# Side-chain swaps in a minibinder against a sigma-70 family factor

The surface covered by the binder was largely helical, with nonpolar patches lying among charged side chains. It belonged to a sigma-70 family RNA polymerase sigma factor from Acetobacteraceae, possibly represented here by a single domain. Nothing described here was measured: structures and outcomes alike were computed.

Target sequence: MPDLRAFARFLSRDPAVADDLVQDTLLRALRNEGQWQPGTSLKAWTFSILRNAWFENRRRAAAHQRALDHVNVEEGIPAGQEYRMEMIGLARAMSGLPRDQQEALVLVGALGFSSEDAARVAGVQVGTLKARVSRARRALAARYDAGIREEVSEPAGSK

Starting binder sequence: SMKESFEKIKNAPDPQKALEELYEKMMEEYRKKAEEDDDDGDAALLYIYIHLYYFFLSNILFGQ

Folding the sequences together gives this model.
């Protein structure tokens, strides 16, 4: 489940913690298989388990500092990756958003959840989730567009 | 450059197909990274940013 790992990595900002979260999530899902309601999104249910495990870990953690704002997203994009600079620009714009907006955007934009399922994963009302996505899109477009202008404005006077 | 990438897709004969081809190209590189068993979490981050990049290009190009 590459998207489950991706969400764990996004939340924890630490690859070892992310691996532990995925493993814990799968164990919890197996132990609680009967709690999933047939006819509902199994993916959303599984992701809510992962998110709950993450916030349980945060509440129990000692004063260990997890640098939520200090993840170097450039290291996650290989040097030979085509469109690396575009993805770095996007990642930097993402890091400037409030975490709840980042999460909403990842759930809907990267992981493909409907607003309803993303709201279930995030534990908020659908209207709150939609407002977060709308604000995140607007803010990201403004910052990304400014980054596009900066890259496009090659040294002025180049002829 | 970001502008060159955007304009290339925008000006393609079928921009939606050009965007899908870009997505598949980025995902091929992701799959190679994910298979290398050099797991410091780079593949997981790459997965997120490929999908966000696709999402935002689609939104800018097609107004979604």

The 64-residue binder had three helices. In the starting model, the third made most of the contacts, reaching target A6 and R9, M87 and M94, L105 to A110, and R137 and L140. The first two helices lay near target E82 to E86, and the first also reached the target's C-terminal region. Each variant introduced swaps into the binder and was compared with the parent sequence, meaning the best design up to that point.

## L to Y at position 52, Y to F at position 53, F to L at position 55

This variant underperformed the parent sequence in silico. On the third helix, binder L52 had rested against target M94, L105, G109 and A110, whereas tyrosine kept only A110. Binder F53 added target M87, but L55 lost target L105 and R137 and only grazed G109. Poorer packing at 52 and 55 probably outweighed the gain.

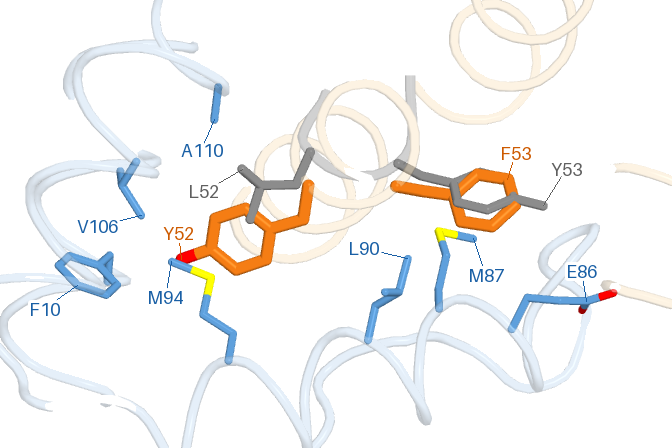
The swaps at 52 and 53 near target M87, M94 and A110, with old side chains gray, new ones orange and target residues blue. Here and below, any dashes link polar atoms that lie close in one sampled model; the text goes by what most predictions agree on, which may be fewer bonds.

## K to F at position 3, L to Y at position 52

Predicted binding was reduced. In the first helix, binder F3 exchanged lysine's contact with target V152 for Y144, G147, I148 and E151. Binder Y52 reached target M94, L105 and V106 but left G109 and A110, suggesting that the ring could not sit where branched leucine had.

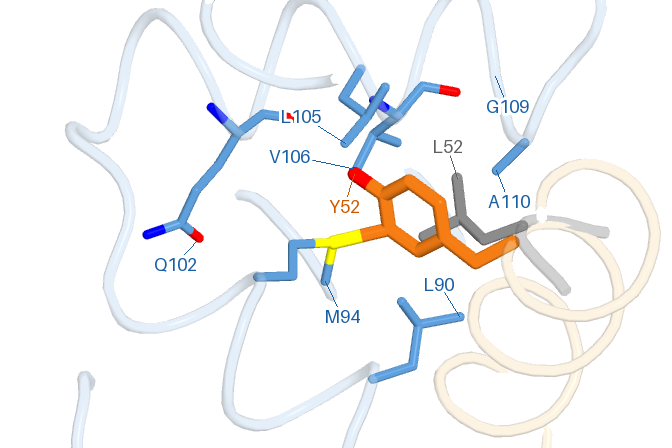
L to Y at position 52, with target M94, L105, V106 and A110.

## L to Q at position 45, L to R at position 52

The variant was predicted to bind far more weakly, and no reliable complex emerged. Binder L45 had lain against target R9 and G76. Arginine at 52 would bring a charge into nonpolar surroundings, a plausible cost, although the two swaps were not separated.

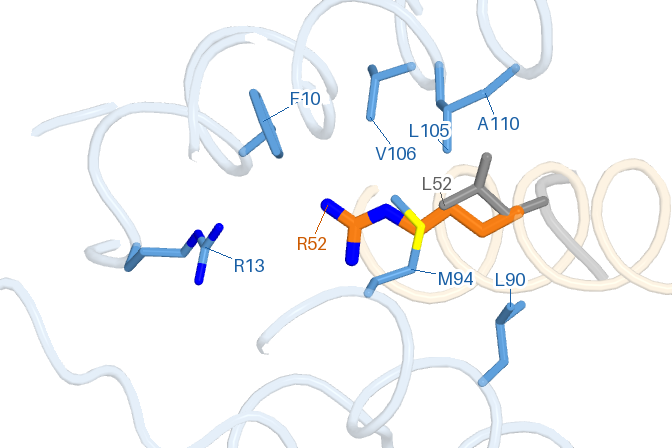
L to R at position 52, with target L90, M94 and L105.

## K to R at position 3, D to A at position 42, L to M at position 52

These swaps reduced predicted binding. Binder R3 kept target V152 and added a hydrogen bond to the E151 backbone, while loop residue A42 only brushed target R9 and G76, the latter formerly a partner of the aspartate. Binder M52 retained all of leucine's partners. The contacts offered no clear explanation for the decline.

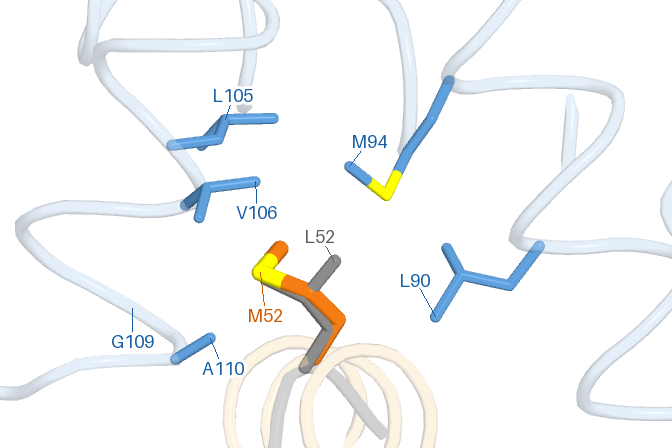
L to M at position 52, with target M94, L105, G109 and A110.

## Y to P at position 47, L to Y at position 52

The resulting design underperformed in silico. Binder Y47 had covered target P2, D3 and A6; proline made no lasting contact and, lacking a backbone NH, may have strained the third helix. Binder Y52 gave up target M94 and A110, while gaining L90, L140 and a hydrogen bond to the L105 backbone.

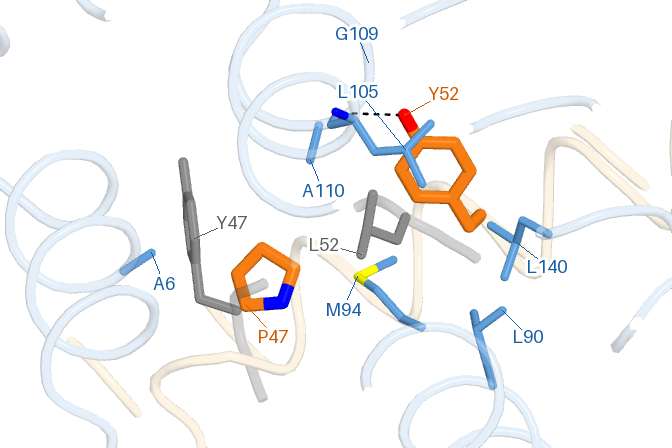
The swaps at 47 and 52, with target A6, L90, L105 and L140.

## K to A at position 3, A to M at position 44

This pair was predicted to bind more weakly. Binder A3 lost target V152 and scarcely reached I48's more distant namesake, target I148. Early in the third helix, M44 added target P2 and A6 to alanine's R5 and R9, but binder Y47 lost those same P2 and A6 contacts. The longer side chain may simply have displaced its neighbour.

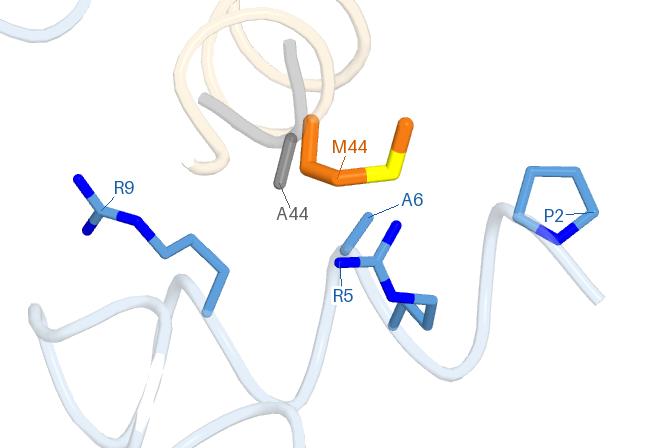
A to M at position 44, with target P2, R5, A6 and R9.

## S to A at position 1, D to E at position 40, Y to D at position 47

Predicted binding was greatly reduced, and the binder could not be placed with confidence. Binder S1 and D40, both in loops, had been marginal to the interface. Suspicion therefore fell on position 47, where aspartate removed a packing ring and would set a negative charge near target D3.

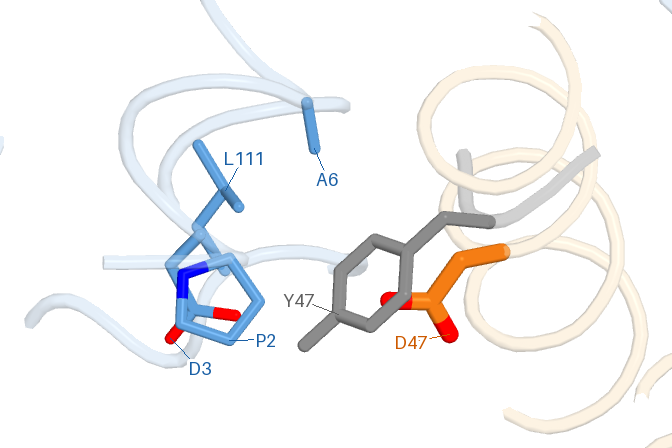
Y to D at position 47, with target P2, D3 and A6.

## Y to D at position 49, Y to N at position 53

The variant underperformed in silico, and the binder shifted on the target. On the third helix, Y49 had contacted target I77, M87 and A91, and Y53 had met target Y83 and E86. Binder D49 instead touched target I88 and hydrogen-bonded to the A91 backbone, while N53 touched L90. Small polar groups apparently replaced the broad rings poorly, despite a new salt bridge from binder D42 to target R84.

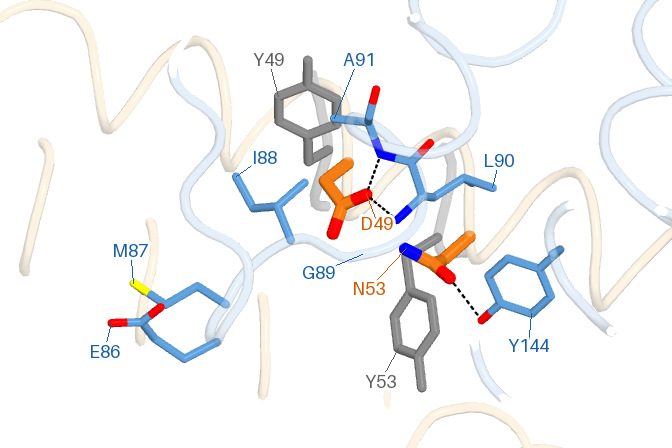
The swaps at 49 and 53, with target M87, I88, L90 and A91.

## I to V at position 48, L to F at position 52

Binding was predicted to be much weaker, with no trustworthy arrangement of the chains. Binder I48 had packed against target A6, V106 and A110. Valine shortened that side chain while phenylalanine enlarged the one a helical turn away, so preserving nonpolar character was apparently not enough.

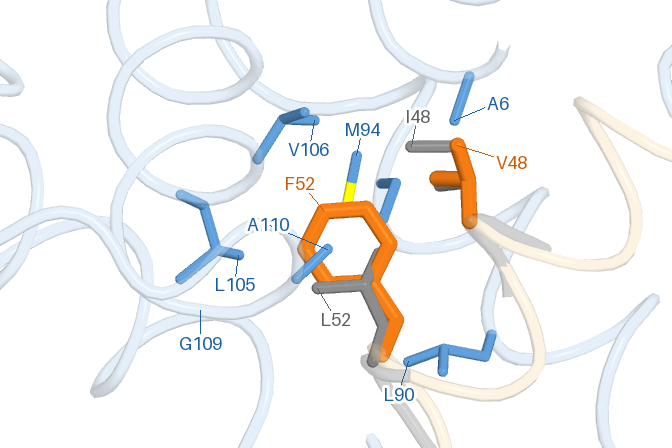
The swaps at 48 and 52, with target A6, M94, V106 and A110.

## L to F at position 45, Y to R at position 53

This combination underperformed by a wide margin in silico and yielded no dependable model. A rigid ring may have fitted badly beside target R9 and G76, or arginine may have been a poor substitute for the aromatic surface against target Y83 and E86.

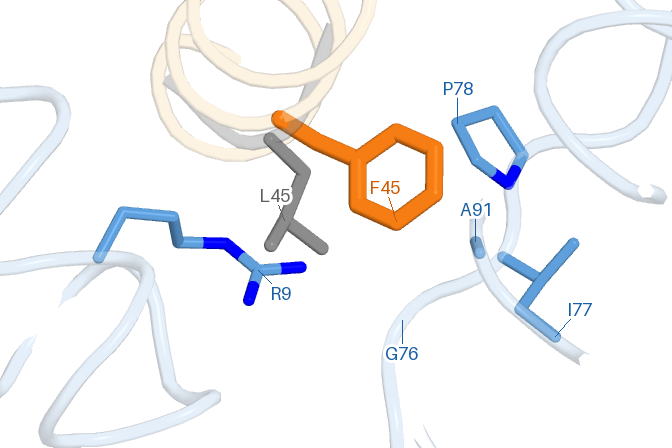
L to F at position 45, with target R9, G76 and I77.

## L to I at position 22, Y to E at position 47, Q to L at position 64

Predicted binding was sharply reduced, leaving the binding mode unresolved. Binder L22, in the second helix, had touched target Y83, and terminal Q64 had made a backbone hydrogen bond with target R137. As with aspartate earlier, an acid at 47 may have been repelled by target D3, though the other swaps could have contributed.

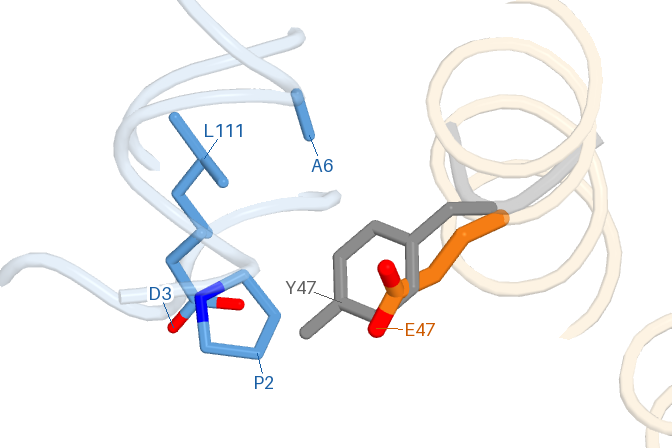
Y to E at position 47, with target P2, D3 and A6.

## L to M at position 45, Y to F at position 53

Predicted binding was essentially unchanged, and the parent sequence was retained. Binder M45 kept target R9 but lost G76, while F53 kept target Y83 and E86 and added M87 and L90. The ring at 53 therefore seemed to matter more than its hydroxyl.

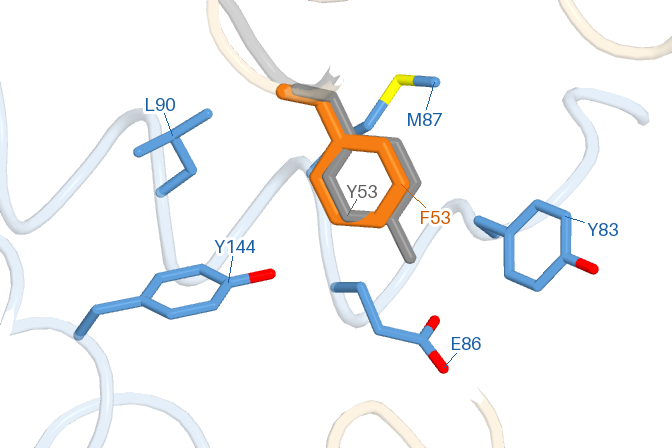
Y to F at position 53, with target Y83, E86, M87 and L90.

## M to P at position 2, F to L at position 56

This variant outperformed the parent sequence in silico and replaced it. Binder M2 had contacted target E86, Y144, I148 and E151, with a backbone hydrogen bond to E86; proline, which is well tolerated at the start of a helix, sat against M85 and E86. Late in the third helix, L56 extended phenylalanine's contact with target L140 to A141 and Y144. The smaller side chain may have nested better, but neither swap was tested alone.

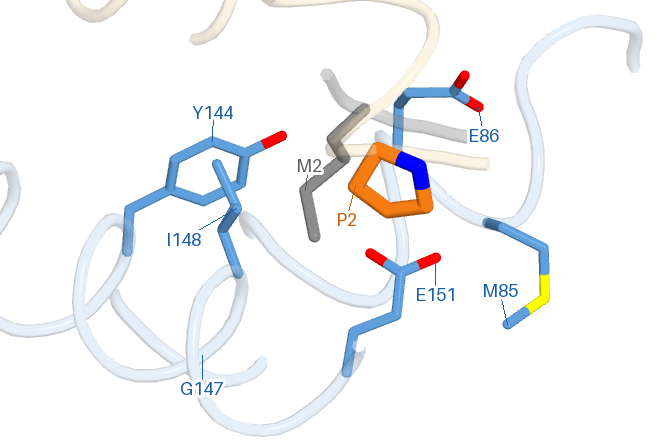
M to P at position 2, with target M85, E86, Y144 and I148.

## D to K at position 40, I to N at position 48, F to Y at position 55

Predicted binding was improved, and all three swaps were carried forward. Binder D40 had by then formed a salt bridge with target R5 while lying close to the like-charged D19; lysine shed both interactions. Binder N48 gave up isoleucine's contact with target V106 but stayed on A6 and hydrogen-bonded to its backbone. Binder Y55 lost target L105, kept G109 and R137, and gained a hydrogen bond to R137. Well-placed polar groups plausibly repaid the lost packing.

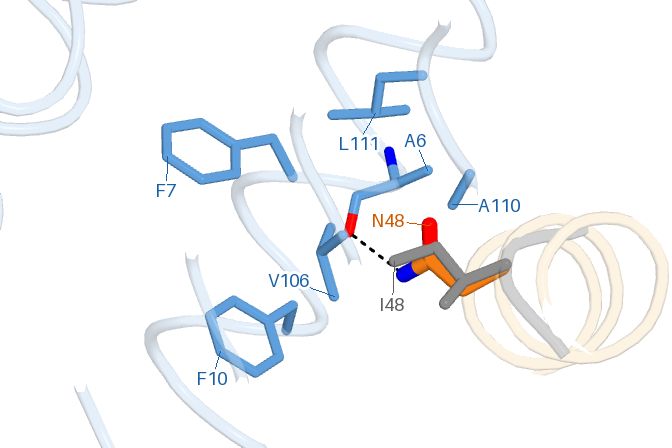
I to N at position 48, with target A6, V106 and A110.

## Y to L at position 55, N to Y at position 59

The variant was predicted to bind much more weakly. Binder Y55 and N59, a helical turn apart, had both hydrogen-bonded to target R137. Leucine retained only target G109, and Y59 lay against target R137, R138 and A141 without that bond. The added packing apparently could not replace the polar hold on the arginine.

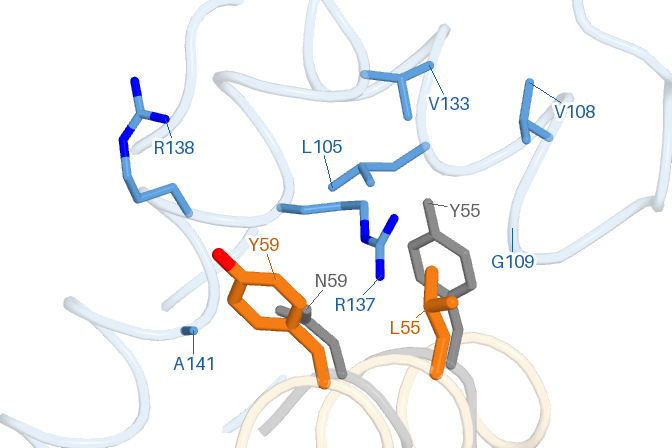
The swaps at 55 and 59, with target G109, R137, R138 and A141.

## K to D at position 25, L to R at position 45

With these swaps the design outperformed in silico and became the parent sequence. In the second helix, K25 had only skimmed target Y83, whereas aspartate formed a salt bridge with target R84. Binder R45 left target G76 and I77, still packed against R9, and paired with E82. The new charge pairs probably outweighed repulsion between binder R45 and target R9.

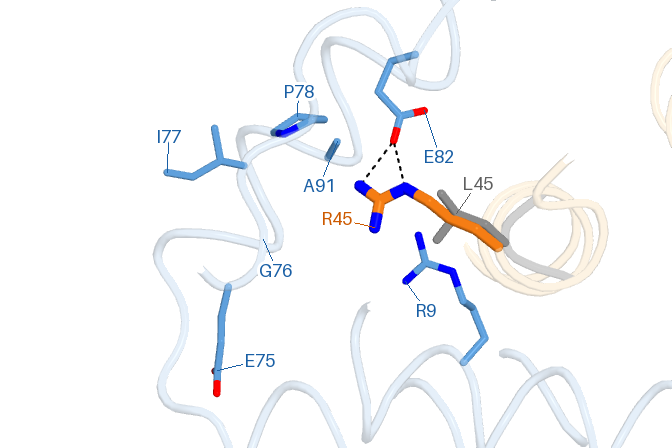
L to R at position 45, with target R9, G76, I77 and E82.

## S to A at position 1, S to T at position 5, I to K at position 50

A large reduction in predicted binding followed, and the complex could not be modelled reliably. Alanine removed the hydroxyl of binder S1, which had hydrogen-bonded to target E151. Threonine added branching where binder S5 met target E86, and lysine put a charge where binder I50 had lightly touched target M87. Any of these could have been responsible.

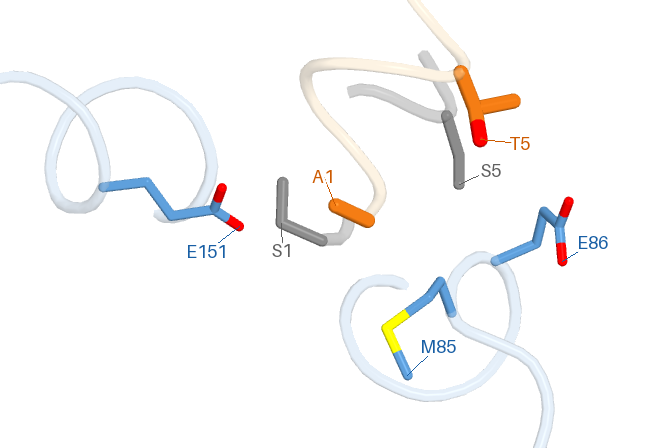
The swaps at 1 and 5, laid onto the earlier design's pose, with target M85, E86 and E151.

## S to M at position 5, Y to H at position 55

The design markedly underperformed in silico, with its placement left uncertain. Methionine may have crowded target E86, where the small serine had fitted. Histidine, being shorter and more polar than tyrosine, may have failed to reproduce the contacts with target G109 and R137.

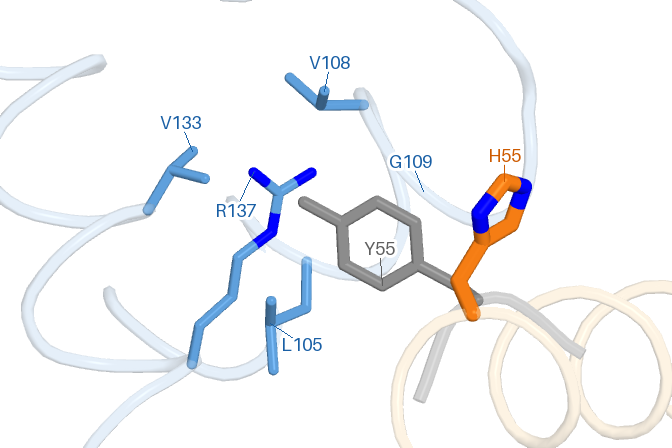
Y to H at position 55, with target G109, V133 and R137.

## R to L at position 45, Y to M at position 55

Predicted binding was strongly reduced. Binder L45 still touched target R9 but forfeited the salt bridge with E82. Binder M55 moved from target G109 and R137 to L105, and binder N59 also lost its hydrogen bond to R137. Because leucine at 45 had served in earlier parent sequences, the release of R137 may have been the larger cost.

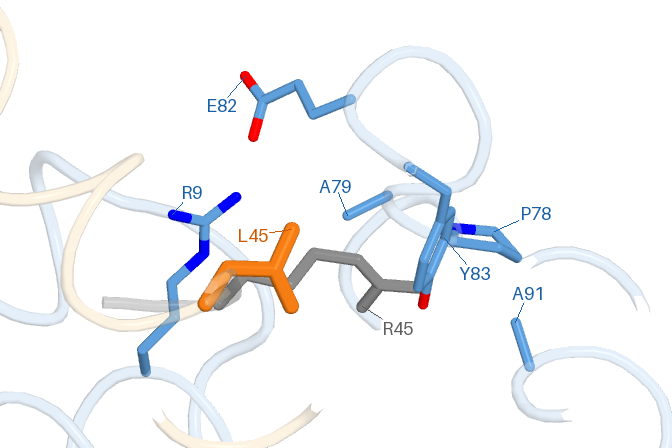
R to L at position 45, with target R9 and E82.

## The final design and the preferences of the target

The best design overall was the variant that introduced D25 and R45, and it also carried P2, K40, N48, Y55 and L56. It far outperformed the starting binder in silico, and its interface was predicted with confidence.

Final binder sequence: SPKESFEKIKNAPDPQKALEELYEDMMEEYRKKAEEDDDKGDAARLYNYIHLYYYLLSNILFGQ

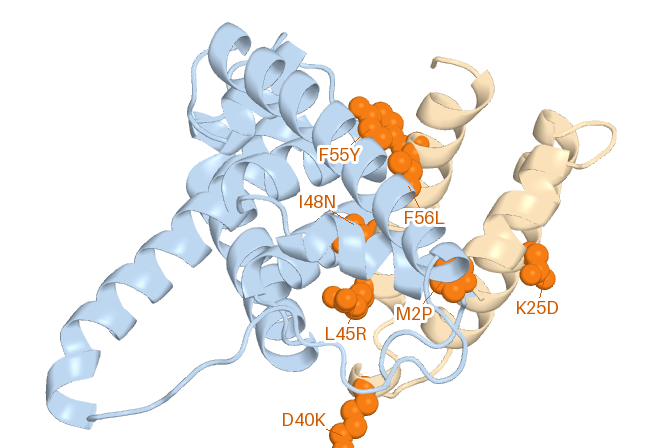
The whole final complex, with the target pale blue, the binder pale orange and side chains differing from the start as orange spheres.

Since swaps always came in groups, preferences at single positions remained inferences. The predictions favored a third helix with leucine at binder position 52, against target L90, M94, L105, V106 and A110, and leucine at 56, against target L140, A141 and Y144. They also favored aromatic rings at binder positions 49 and 53 over target M87 and L90, and tyrosine at 47 beside target D3 and A6.

Around this core, the predictions favored matched polar groups: binder N48 for the target A6 backbone, binder Y55 and N59 for target R137, binder D25 and E29 for target R84, and binder R45 for target E82. Compact residues, P2 and S5, suited the start of the binder's first helix. The choices to avoid, on this computed evidence, were rings or a charge at 52, acids or proline at 47, small polar replacements at 49 and 53 together, and swaps that loosened the hold on target R137.